Scientist: The site on this target is awkward. Aromatic rings and other greasy side chains sit among arginines and a lysine, with acids close by. A binder has to cover the grease without stranding the charges, and a small one has few residues to do it with. The target is an HTH asnC-type domain-containing protein from Bacteria, and the binder is a 65-residue minibinder.
Target sequence: MAPSKKPKVELDRFDLAILAILQKDNTTPQRQIGEAVNLSAPAVQRRIKRMEETGVIRANVALIDPVSVNQALTILVEVEVESEQIALLDAAKAAFTAAPEVQQCYYVTGDVDFMLVVIVPTMADYEAFTRRMFFGNANIKRFRTFVTMDPVKVGLSVPI
Starting binder: MITIKRKIKKEELEEASSEFLKFFDKNNILDFSMTVDPKDKDKNSGSLELEFGGIKVILSYKEVN

Predicted starting complex, target first:
């Protein structure tokens, strides 16, 4: 997801404390949050709603163990494009965004252009993914495959 | 490290990538890295570099003008 173009949202110490609790356990009851941060439950609810409406809280979703749903492989892919013309870069971003196998896509600085986190059931599915996404795209100059052996720490938490 | 270099035909590059990945799938091999350059327009060439078990395999093609 691209960064928001909206004005920066002002967060106070209560907002940050609420976010820290929610990021550890999003099912924490609002009354319990209020006791921890010294706010009433309705005040906590209003702050959470505002943070959801303004995009500070981007989503409320479950985190799923990929192996449990037969997505046994997490593969990191470095991608370098041939042309960095804006239209071609936008096309690449759109393609990676639309690909269900791509959990994360970063347009990065340095010697490569994109870093992908790809989740697939098997190496055969990855092979098909590479044919569709890389061999089927003339603007791909190089891609490099790294298979994860152990997902030591996987998450999207933000230090607060 | 042992390095194996071999020239291939252009049309074989994608197939080679696929066959290595299928081989790794069949044998439950995860400890590899693979770099593919499908086409270098300036050199009219392409390559596949695979590192696996202390062996480096480099497959390449070059188009005739």
């Amino acid at each position: 997801m691209a960064p928001s173009k909206k004005p920066k949202v002002e967060l106070d110490r209560f907002d940050l404390a609420i976010l820290a609790i929610l990021q550890k356990d999003n099912t924490t009851p609002q009354r319990q949050i209020g006791e921890a941060v010294n706010l009433s439950a309705p005040a906590v609810q209003r702050r959470i709603k505002r943070m959801e409406e303004t995009g500070v809280i981007r989503a409320n979703v479950a985190l799923i163990d990929p192996v449990s749903v037969n997505q046994a492989l997490t593969i990191l892919v470095e991608v370098e494009v041939e042309s960095e013309q804006i239209a071609l870069l936008d096309a690449a971003k759109a393609a990676f965004t639309a690909a269900p196998e791509v959990q994360q896509c970063y347009y990065v600085t340095g010697d490569v252009d994109f870093m992908l986190v790809v989740i697939v059931p098997t190496m055969a599915d990855y092979e098909a993914f590479t044919r569709r996404m890389f061999f089927g795209n003339a603007n791909i100059k190089r891609f490099r495959t790294f298979v994860t052996m152990d997902p030591v720490k996987v998450g999207l938490s933000v230090p607060i | 490290m042992i390095t194996i270099k071999r020239k291939i035909k252009k049309e074989e590059l994608e197939e080679a990538s696929s066959e290595f990945l299928k081989f790794f799938d069949k044998n439950n091999i995860l400890d590899f890295s693979m770099t593919v350059d499908p086409k270098d327009k300036d050199k009219n060439s392409g390559s596949l570099e695979l590192e696996f078990g202390g062996i480096k395999v480099i497959l390449s093609y070059k188009e005739v003008n």

Colleague: One caution before the chemistry: every structure and every binding effect discussed here is computed, and none has been measured. In the starting model, the binder's helix 1 lies along target helix residues such as E127, R131 and F135. Its strand 2 pairs with the target strand that carries F143 and T145, and the loop after strand 2 reaches E82.

Scientist: The first round is S33E. S33 is on the binder's strand 2, against the target's F146. What does a long acid do there?

Colleague: Predicted binding is essentially unchanged, so the parent stays as it was. E33 still rests against F146 and adds a salt bridge with the target's R144. The charges match, but that new pairing brings no clear predicted gain.

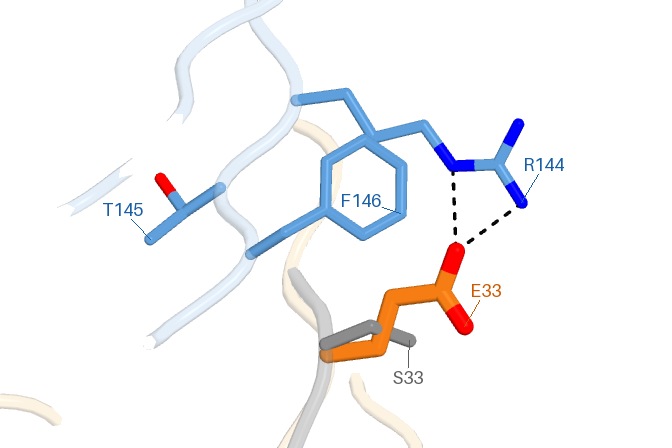
Close-up of S33E, with the old side chain in gray, the new one in orange and the target's R144, T145 and F146 in blue. These views use one predicted model apiece and draw its polar contacts as dashes; the text counts only contacts that most of the models share.

Scientist: Next is F32H, in the loop just before that strand. F32 sits among the target's M123, T145 and V147. Can histidine take over?

Colleague: It comes out far behind in the prediction, and F32 stays. The model cannot place H32 reliably, so there are no new contacts to read. A likely reason is that histidine is more polar than phenylalanine and suits greasy M123 and V147 less well.

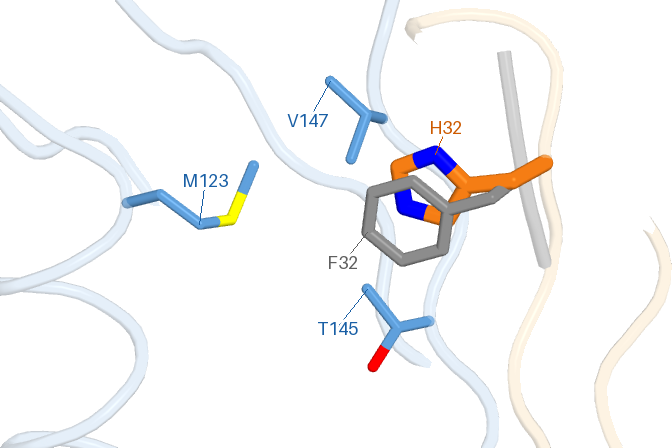
Close-up of F32H with the target's M123, T145 and V147.

Scientist: Now helix 1, with E14S. The parent's E14 lies against the target's R131 and F135. What happens when it becomes a small, neutral serine?

Colleague: Predicted binding is reduced, and E14 is kept. S14 has no dependable placement in the model. Serine is shorter and has no negative charge to offer R131, which probably explains the loss.

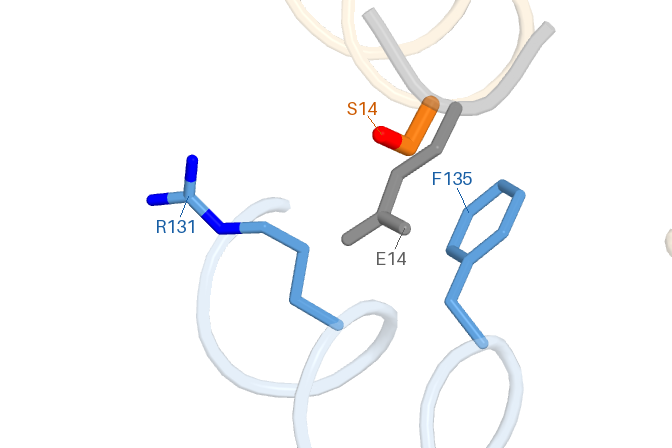
Close-up of E14S with the target's R131 and F135.

Scientist: The following round keeps an acid at that position but shortens it, and adds a second acid one turn along: E14D+S17D. In the parent, E14 touches R131 and F135, and S17 touches F135.

Colleague: The pair falls far behind in the prediction, so neither substitution is carried forward. Neither aspartate is placed with confidence. One plausible cause is the charge that D17 brings to the ring of F135, but the shorter acid at 14 could matter as well, and this round cannot separate them.

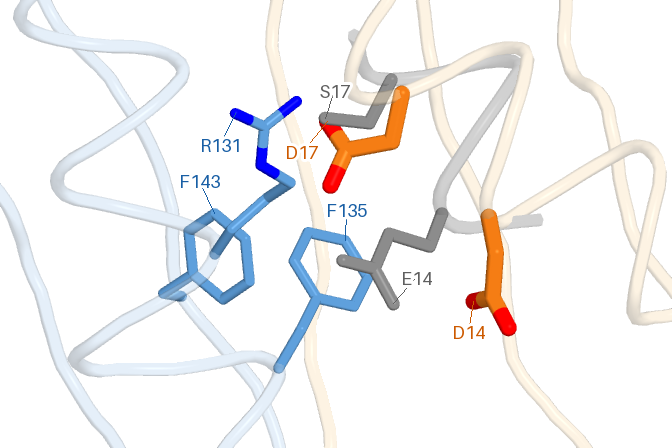
Close-up of E14D+S17D, the variant laid onto the earlier design's pose, with the target's R131, F135 and F143.

Scientist: Next is D37S, at the end of strand 2. D37 makes a salt bridge with the target's R142, and serine cannot.

Colleague: Even so, the variant comes out ahead in the prediction, and S37 joins the parent. S37 makes only marginal contact with the target's K141 and R142. The contacts don't explain the gain; on paper, an interaction has been lost.

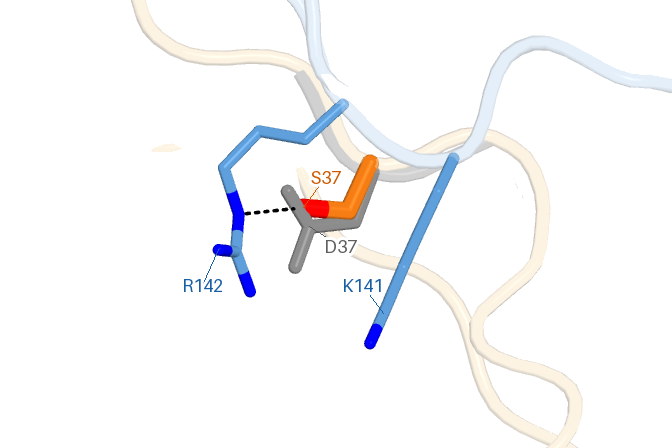
Close-up of D37S with the target's K141 and R142.

Scientist: Then comes a double substitution, L21F+D40E. L21, on helix 1, lies against the target's M123, Y126 and E127. D40, in the loop after strand 2, only grazes E82 and K141.

Colleague: Predicted binding is reduced, and the parent keeps L21 and D40. F21 touches the same three target residues as leucine did, while E40 gains a salt bridge with R142. The bulkier ring may fit less well, but with both changes made together the cause stays open.

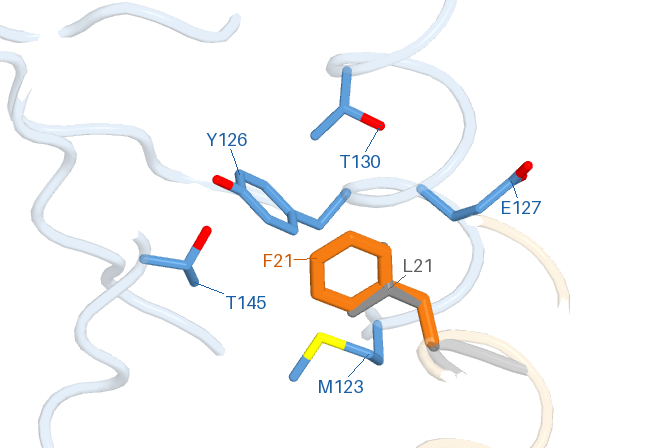
Close-up of L21F+D40E, centered on L21F, with the target's M123, Y126, E127, T130 and T145.

Scientist: I29L is a subtler case. I29 is in the loop after helix 1 and has no lasting contact with the target. Does swapping one greasy residue for its isomer matter?

Colleague: It does in the model: the variant comes out behind, and I29 remains. L29 doesn't reach the target either. What disappears is a hydrogen bond from the side chain of nearby D25 to the backbone of the target's M123. Any effect is therefore probably indirect, through a small shift in the binder itself.

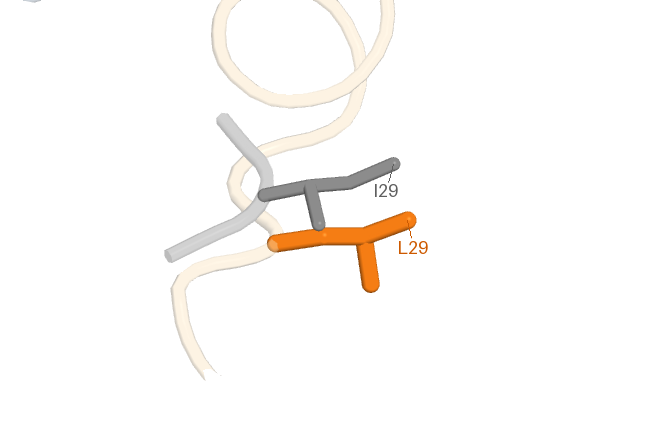
Close-up of I29L, where no target residue is close enough to be drawn.

Scientist: Another pair follows, S33N+K41N. In the current parent, S33 makes slight contact with the target's T145. K41 lies against E82, and its backbone hydrogen-bonds to that same residue.

Colleague: Predicted binding is improved, so N33 and N41 both enter the parent. N33 now hydrogen-bonds to R144, and N41 still rests against E82, though without the backbone bond. D25 also gains a hydrogen bond to the backbone of A124. Asparagine's polar amide suits charged neighbors like these, but the round doesn't show which substitution matters more.

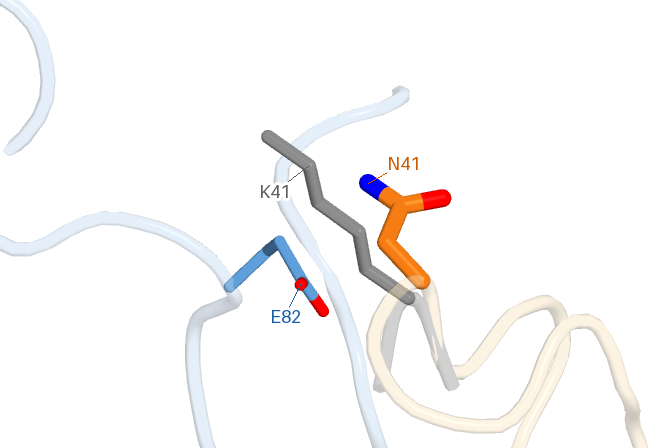
Close-up of K41N with the target's E82.

Scientist: D40 comes up again, alone this time, as D40T. It lies against the target's K141 but also sits near E82, another acid. Does removing the charge relieve anything?

Colleague: Apparently not: the variant comes out behind in the prediction, and D40 stays. T40 has only a faint contact with E82. Around it, K39 gains a hydrogen bond to the backbone of A138 and N41 gains one to K141, but N41 no longer rests against E82. Threonine has no negative charge to set beside K141, which may outweigh the relief near E82.

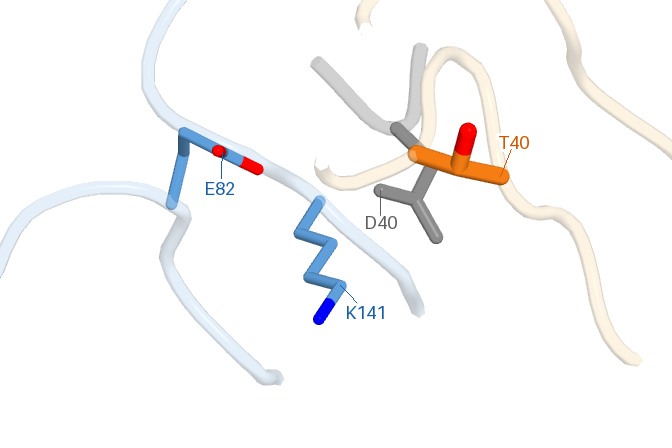
Close-up of D40T with the target's E82 and K141.

Scientist: What about D31I, in the loop before strand 2? D31 lies against the target's M149, and a greasy side chain sounds like a better partner for methionine.

Colleague: Predicted binding is unchanged, within what the model can tell, and D31 is retained. I31 touches M149 just as D31 did. Elsewhere, the backbone of N41 hydrogen-bonds to E82 and D42 forms a salt bridge with K141. This spot seems to accept either character, perhaps because M149 is the only target residue it meets.

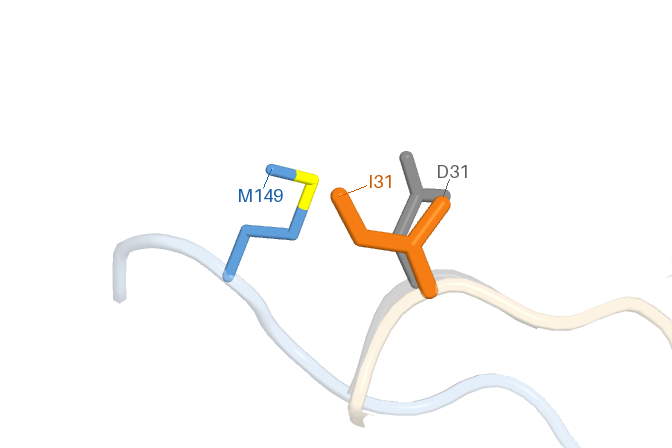
Close-up of D31I with the target's M149.

Scientist: D42E keeps the charge and lengthens the side chain. D42 is in the same loop as D40 and also sits near the target's E82, acid facing acid.

Colleague: This one ranks level with the parent, which keeps D42. E42 just brushes E82. The substitution preserves the negative charge, so a flat result is no surprise.

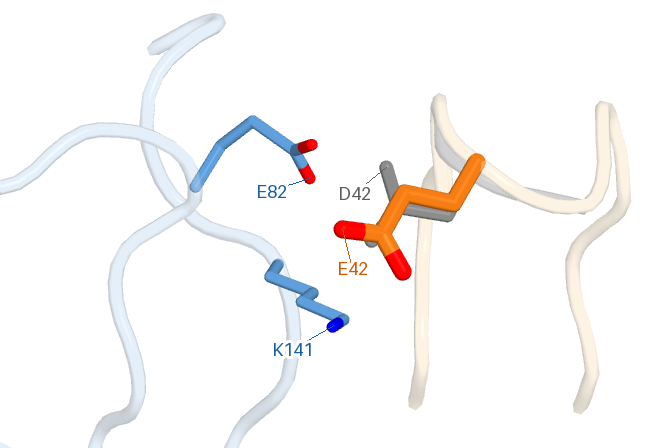
Close-up of D42E with the target's E82 and K141.

Scientist: The next substitution is P38I. P38 follows strand 2 and lies against the target's F135 and F143. What does isoleucine do in its place?

Colleague: It comes out ahead in the prediction, and I38 goes into the parent. I38 reaches F134 and I140 as well as F135 and F143, and its backbone pairs with that of K141. N41 also gains a hydrogen bond to E82. The likely reason is a greasy side chain covering more of a greasy patch.

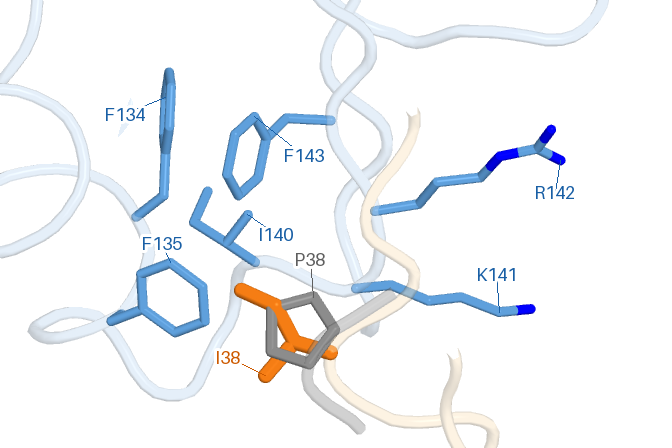
Close-up of P38I with the target's F134, F135, I140, K141, R142 and F143.

Scientist: Back to position 14, with E14W. In this parent, E14 touches R131 and F135 and forms a salt bridge with R131. Could a large aromatic do more against F135?

Colleague: The variant lands far behind in the prediction, so E14 holds its place. W14 still touches both target residues, but the salt bridge is gone. So are S18's hydrogen bond to R131 and K22's contact with E127. Tryptophan brings surface but no charge, and the model seems to need the acid beside R131.

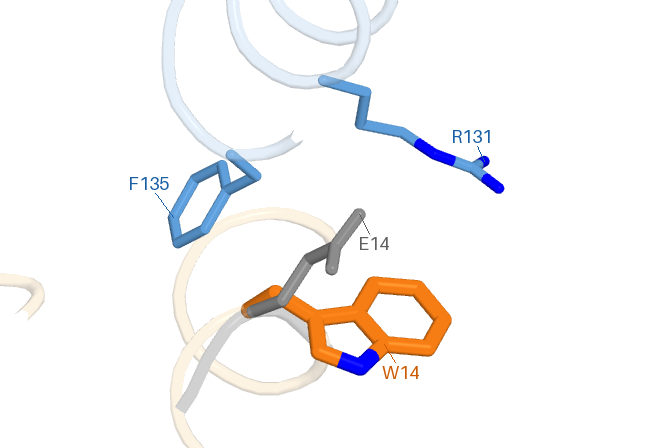
Close-up of E14W with the target's R131 and F135.

Scientist: D25S is next, near the end of helix 1. The side chain of D25 hydrogen-bonds to the backbone of the target's M123 and A124, and it rests against both residues.

Colleague: Predicted binding is reduced, and the parent keeps D25. S25 touches only M123 and makes neither backbone hydrogen bond. K43 does gain a salt bridge with E82, but I38 loses its contact with F134. Serine is smaller and uncharged, so it probably can't replace what aspartate does here.

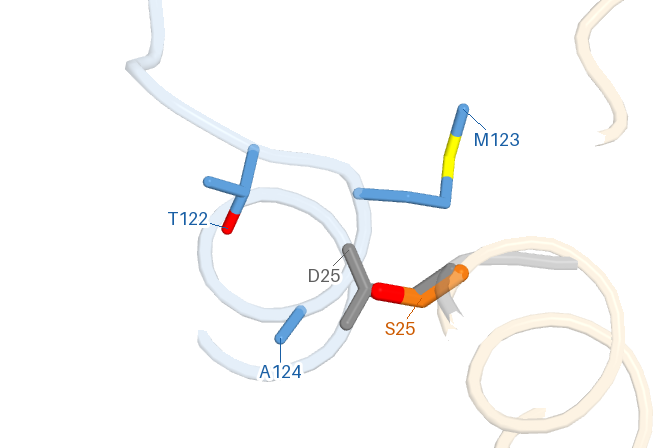
Close-up of D25S with the target's T122, M123 and A124.

Scientist: Now V36F, in the middle of strand 2. V36 sits against the target's F135 and F143, and its backbone pairs with that of F143. A ring among rings looks tempting.

Colleague: It drops far behind in the prediction, and V36 remains. F36 shows the same contacts and the same backbone pairing. The losses lie elsewhere: D25's hydrogen bonds to the backbone of M123 and A124, and K22's contact with E127. Phenylalanine is much larger than valine, so it may be pushing the helix out of its best position.

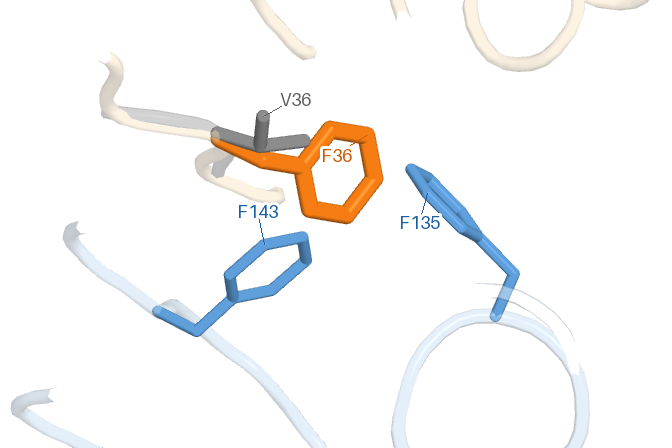
Close-up of V36F with the target's F135 and F143.

Scientist: D25 returns as D25E: same charge, longer side chain. The parent's D25 still bonds to the backbone of M123 and A124.

Colleague: The longer acid comes out behind in the prediction, so D25 is kept. E25 touches both target residues but holds only the hydrogen bond to the backbone of M123. K22's contact with E127 goes too. With the charge unchanged, the extra length is the likely problem.

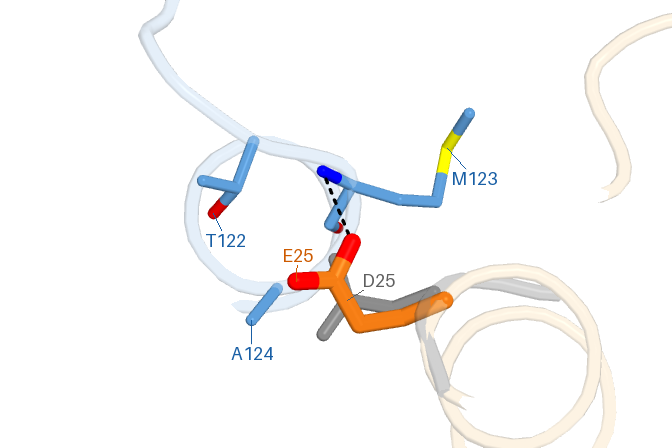
Close-up of D25E with the target's T122, M123 and A124.

Scientist: Then S37D+I38L, which changes two residues that were carried forward earlier. S37 makes slight contact with the target's K141 and R142. I38 covers F134, F135, I140 and F143, with its backbone paired to K141.

Colleague: Together they fall far behind in the prediction, and the parent keeps S37 and I38. D37 lies against R142. L38 keeps the backbone pairing and touches K141, but loses all four greasy neighbors. That loss may well contribute, though the round can't divide the blame between the two.

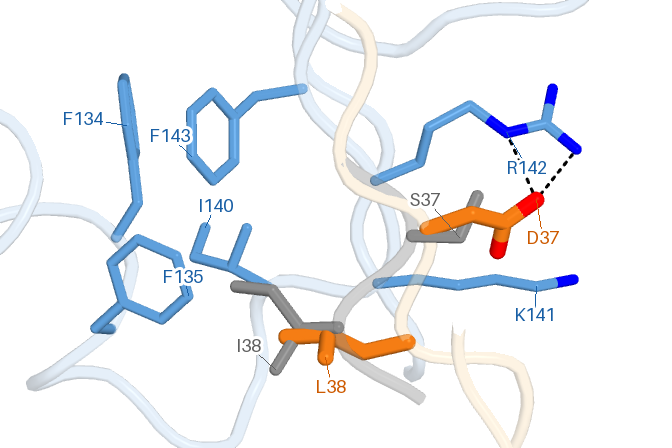
Close-up of S37D+I38L with the target's F134, F135, I140, K141, R142 and F143.

Scientist: Position 14 again, with the charge reversed: E14R. E14 still has its salt bridge with the target's R131 and its contact with F135.

Colleague: Predicted binding is reduced, and E14 stays. R14 touches R131 and F135, but now a positive charge faces a positive charge. K22, D40 and N41 also lose contacts with the target. Repulsion in place of a salt bridge is the simplest explanation.

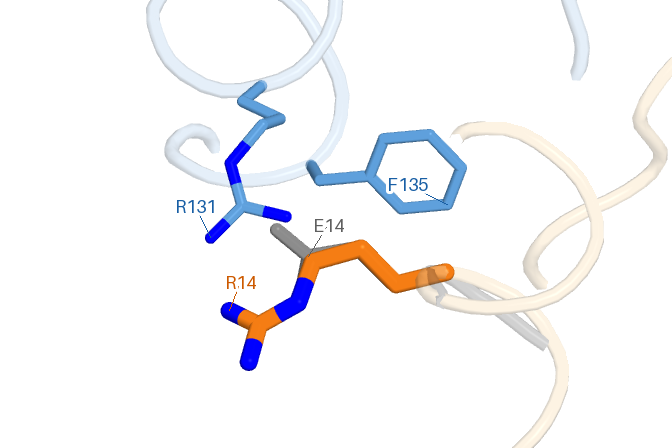
Close-up of E14R with the target's R131 and F135.

Scientist: So which design is best overall, and how does it differ from the start?

Colleague: It is the parent carrying S33N, D37S, P38I and K41N, and its predicted binding is far better than that of the starting design.
Best design: MITIKRKIKKEELEEASSEFLKFFDKNNILDFNMTVSIKDNDKNSGSLELEFGGIKVILSYKEVN

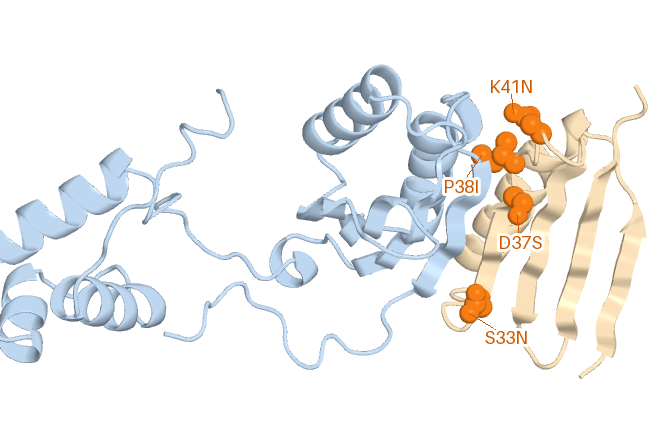
The whole final complex, with the target in pale blue, the binder in pale orange and the side chains that differ from the start as orange spheres.

Scientist: What does this target want from a binder, then?

Colleague: On helix 1, the predictions favor a glutamate at 14, where its charge and length suit the target's R131 beside F135. Serine, tryptophan and arginine all come out behind there, and so does aspartate, though only alongside S17D. At 25 they favor aspartate, bonded to the backbone of M123 and A124; serine loses those bonds and glutamate keeps only one.

Scientist: And on the greasy side?

Colleague: They favor shape as much as grease. Phenylalanine suits 32, among M123, T145 and V147, where histidine does badly. Compact valine suits 36, against F135 and F143, where a larger ring costs a great deal. Isoleucine suits 38, covering F134, F135, I140 and F143. It beats proline outright, while leucine was tried only together with S37D. Leucine at 21 is the safer choice, though phenylalanine there was tested only with D40E.

Scientist: That leaves the polar rim.

Colleague: Asparagines at 33 and 41, near R144 and E82, are favored as a pair, without a verdict on either alone. Serine is favored over aspartate at 37, for reasons the contacts don't show. Aspartate at 40 beats threonine, while 31 and 42 tolerate the changes tried. Position 29 is a reminder that a residue with no lasting contact can still matter. Above all, the predictions warn against losing the acid beside R131, forcing bulk in at 36, and assuming that one more salt bridge must help: S33E gained one for no clear benefit, and D37S gave one up and came out ahead.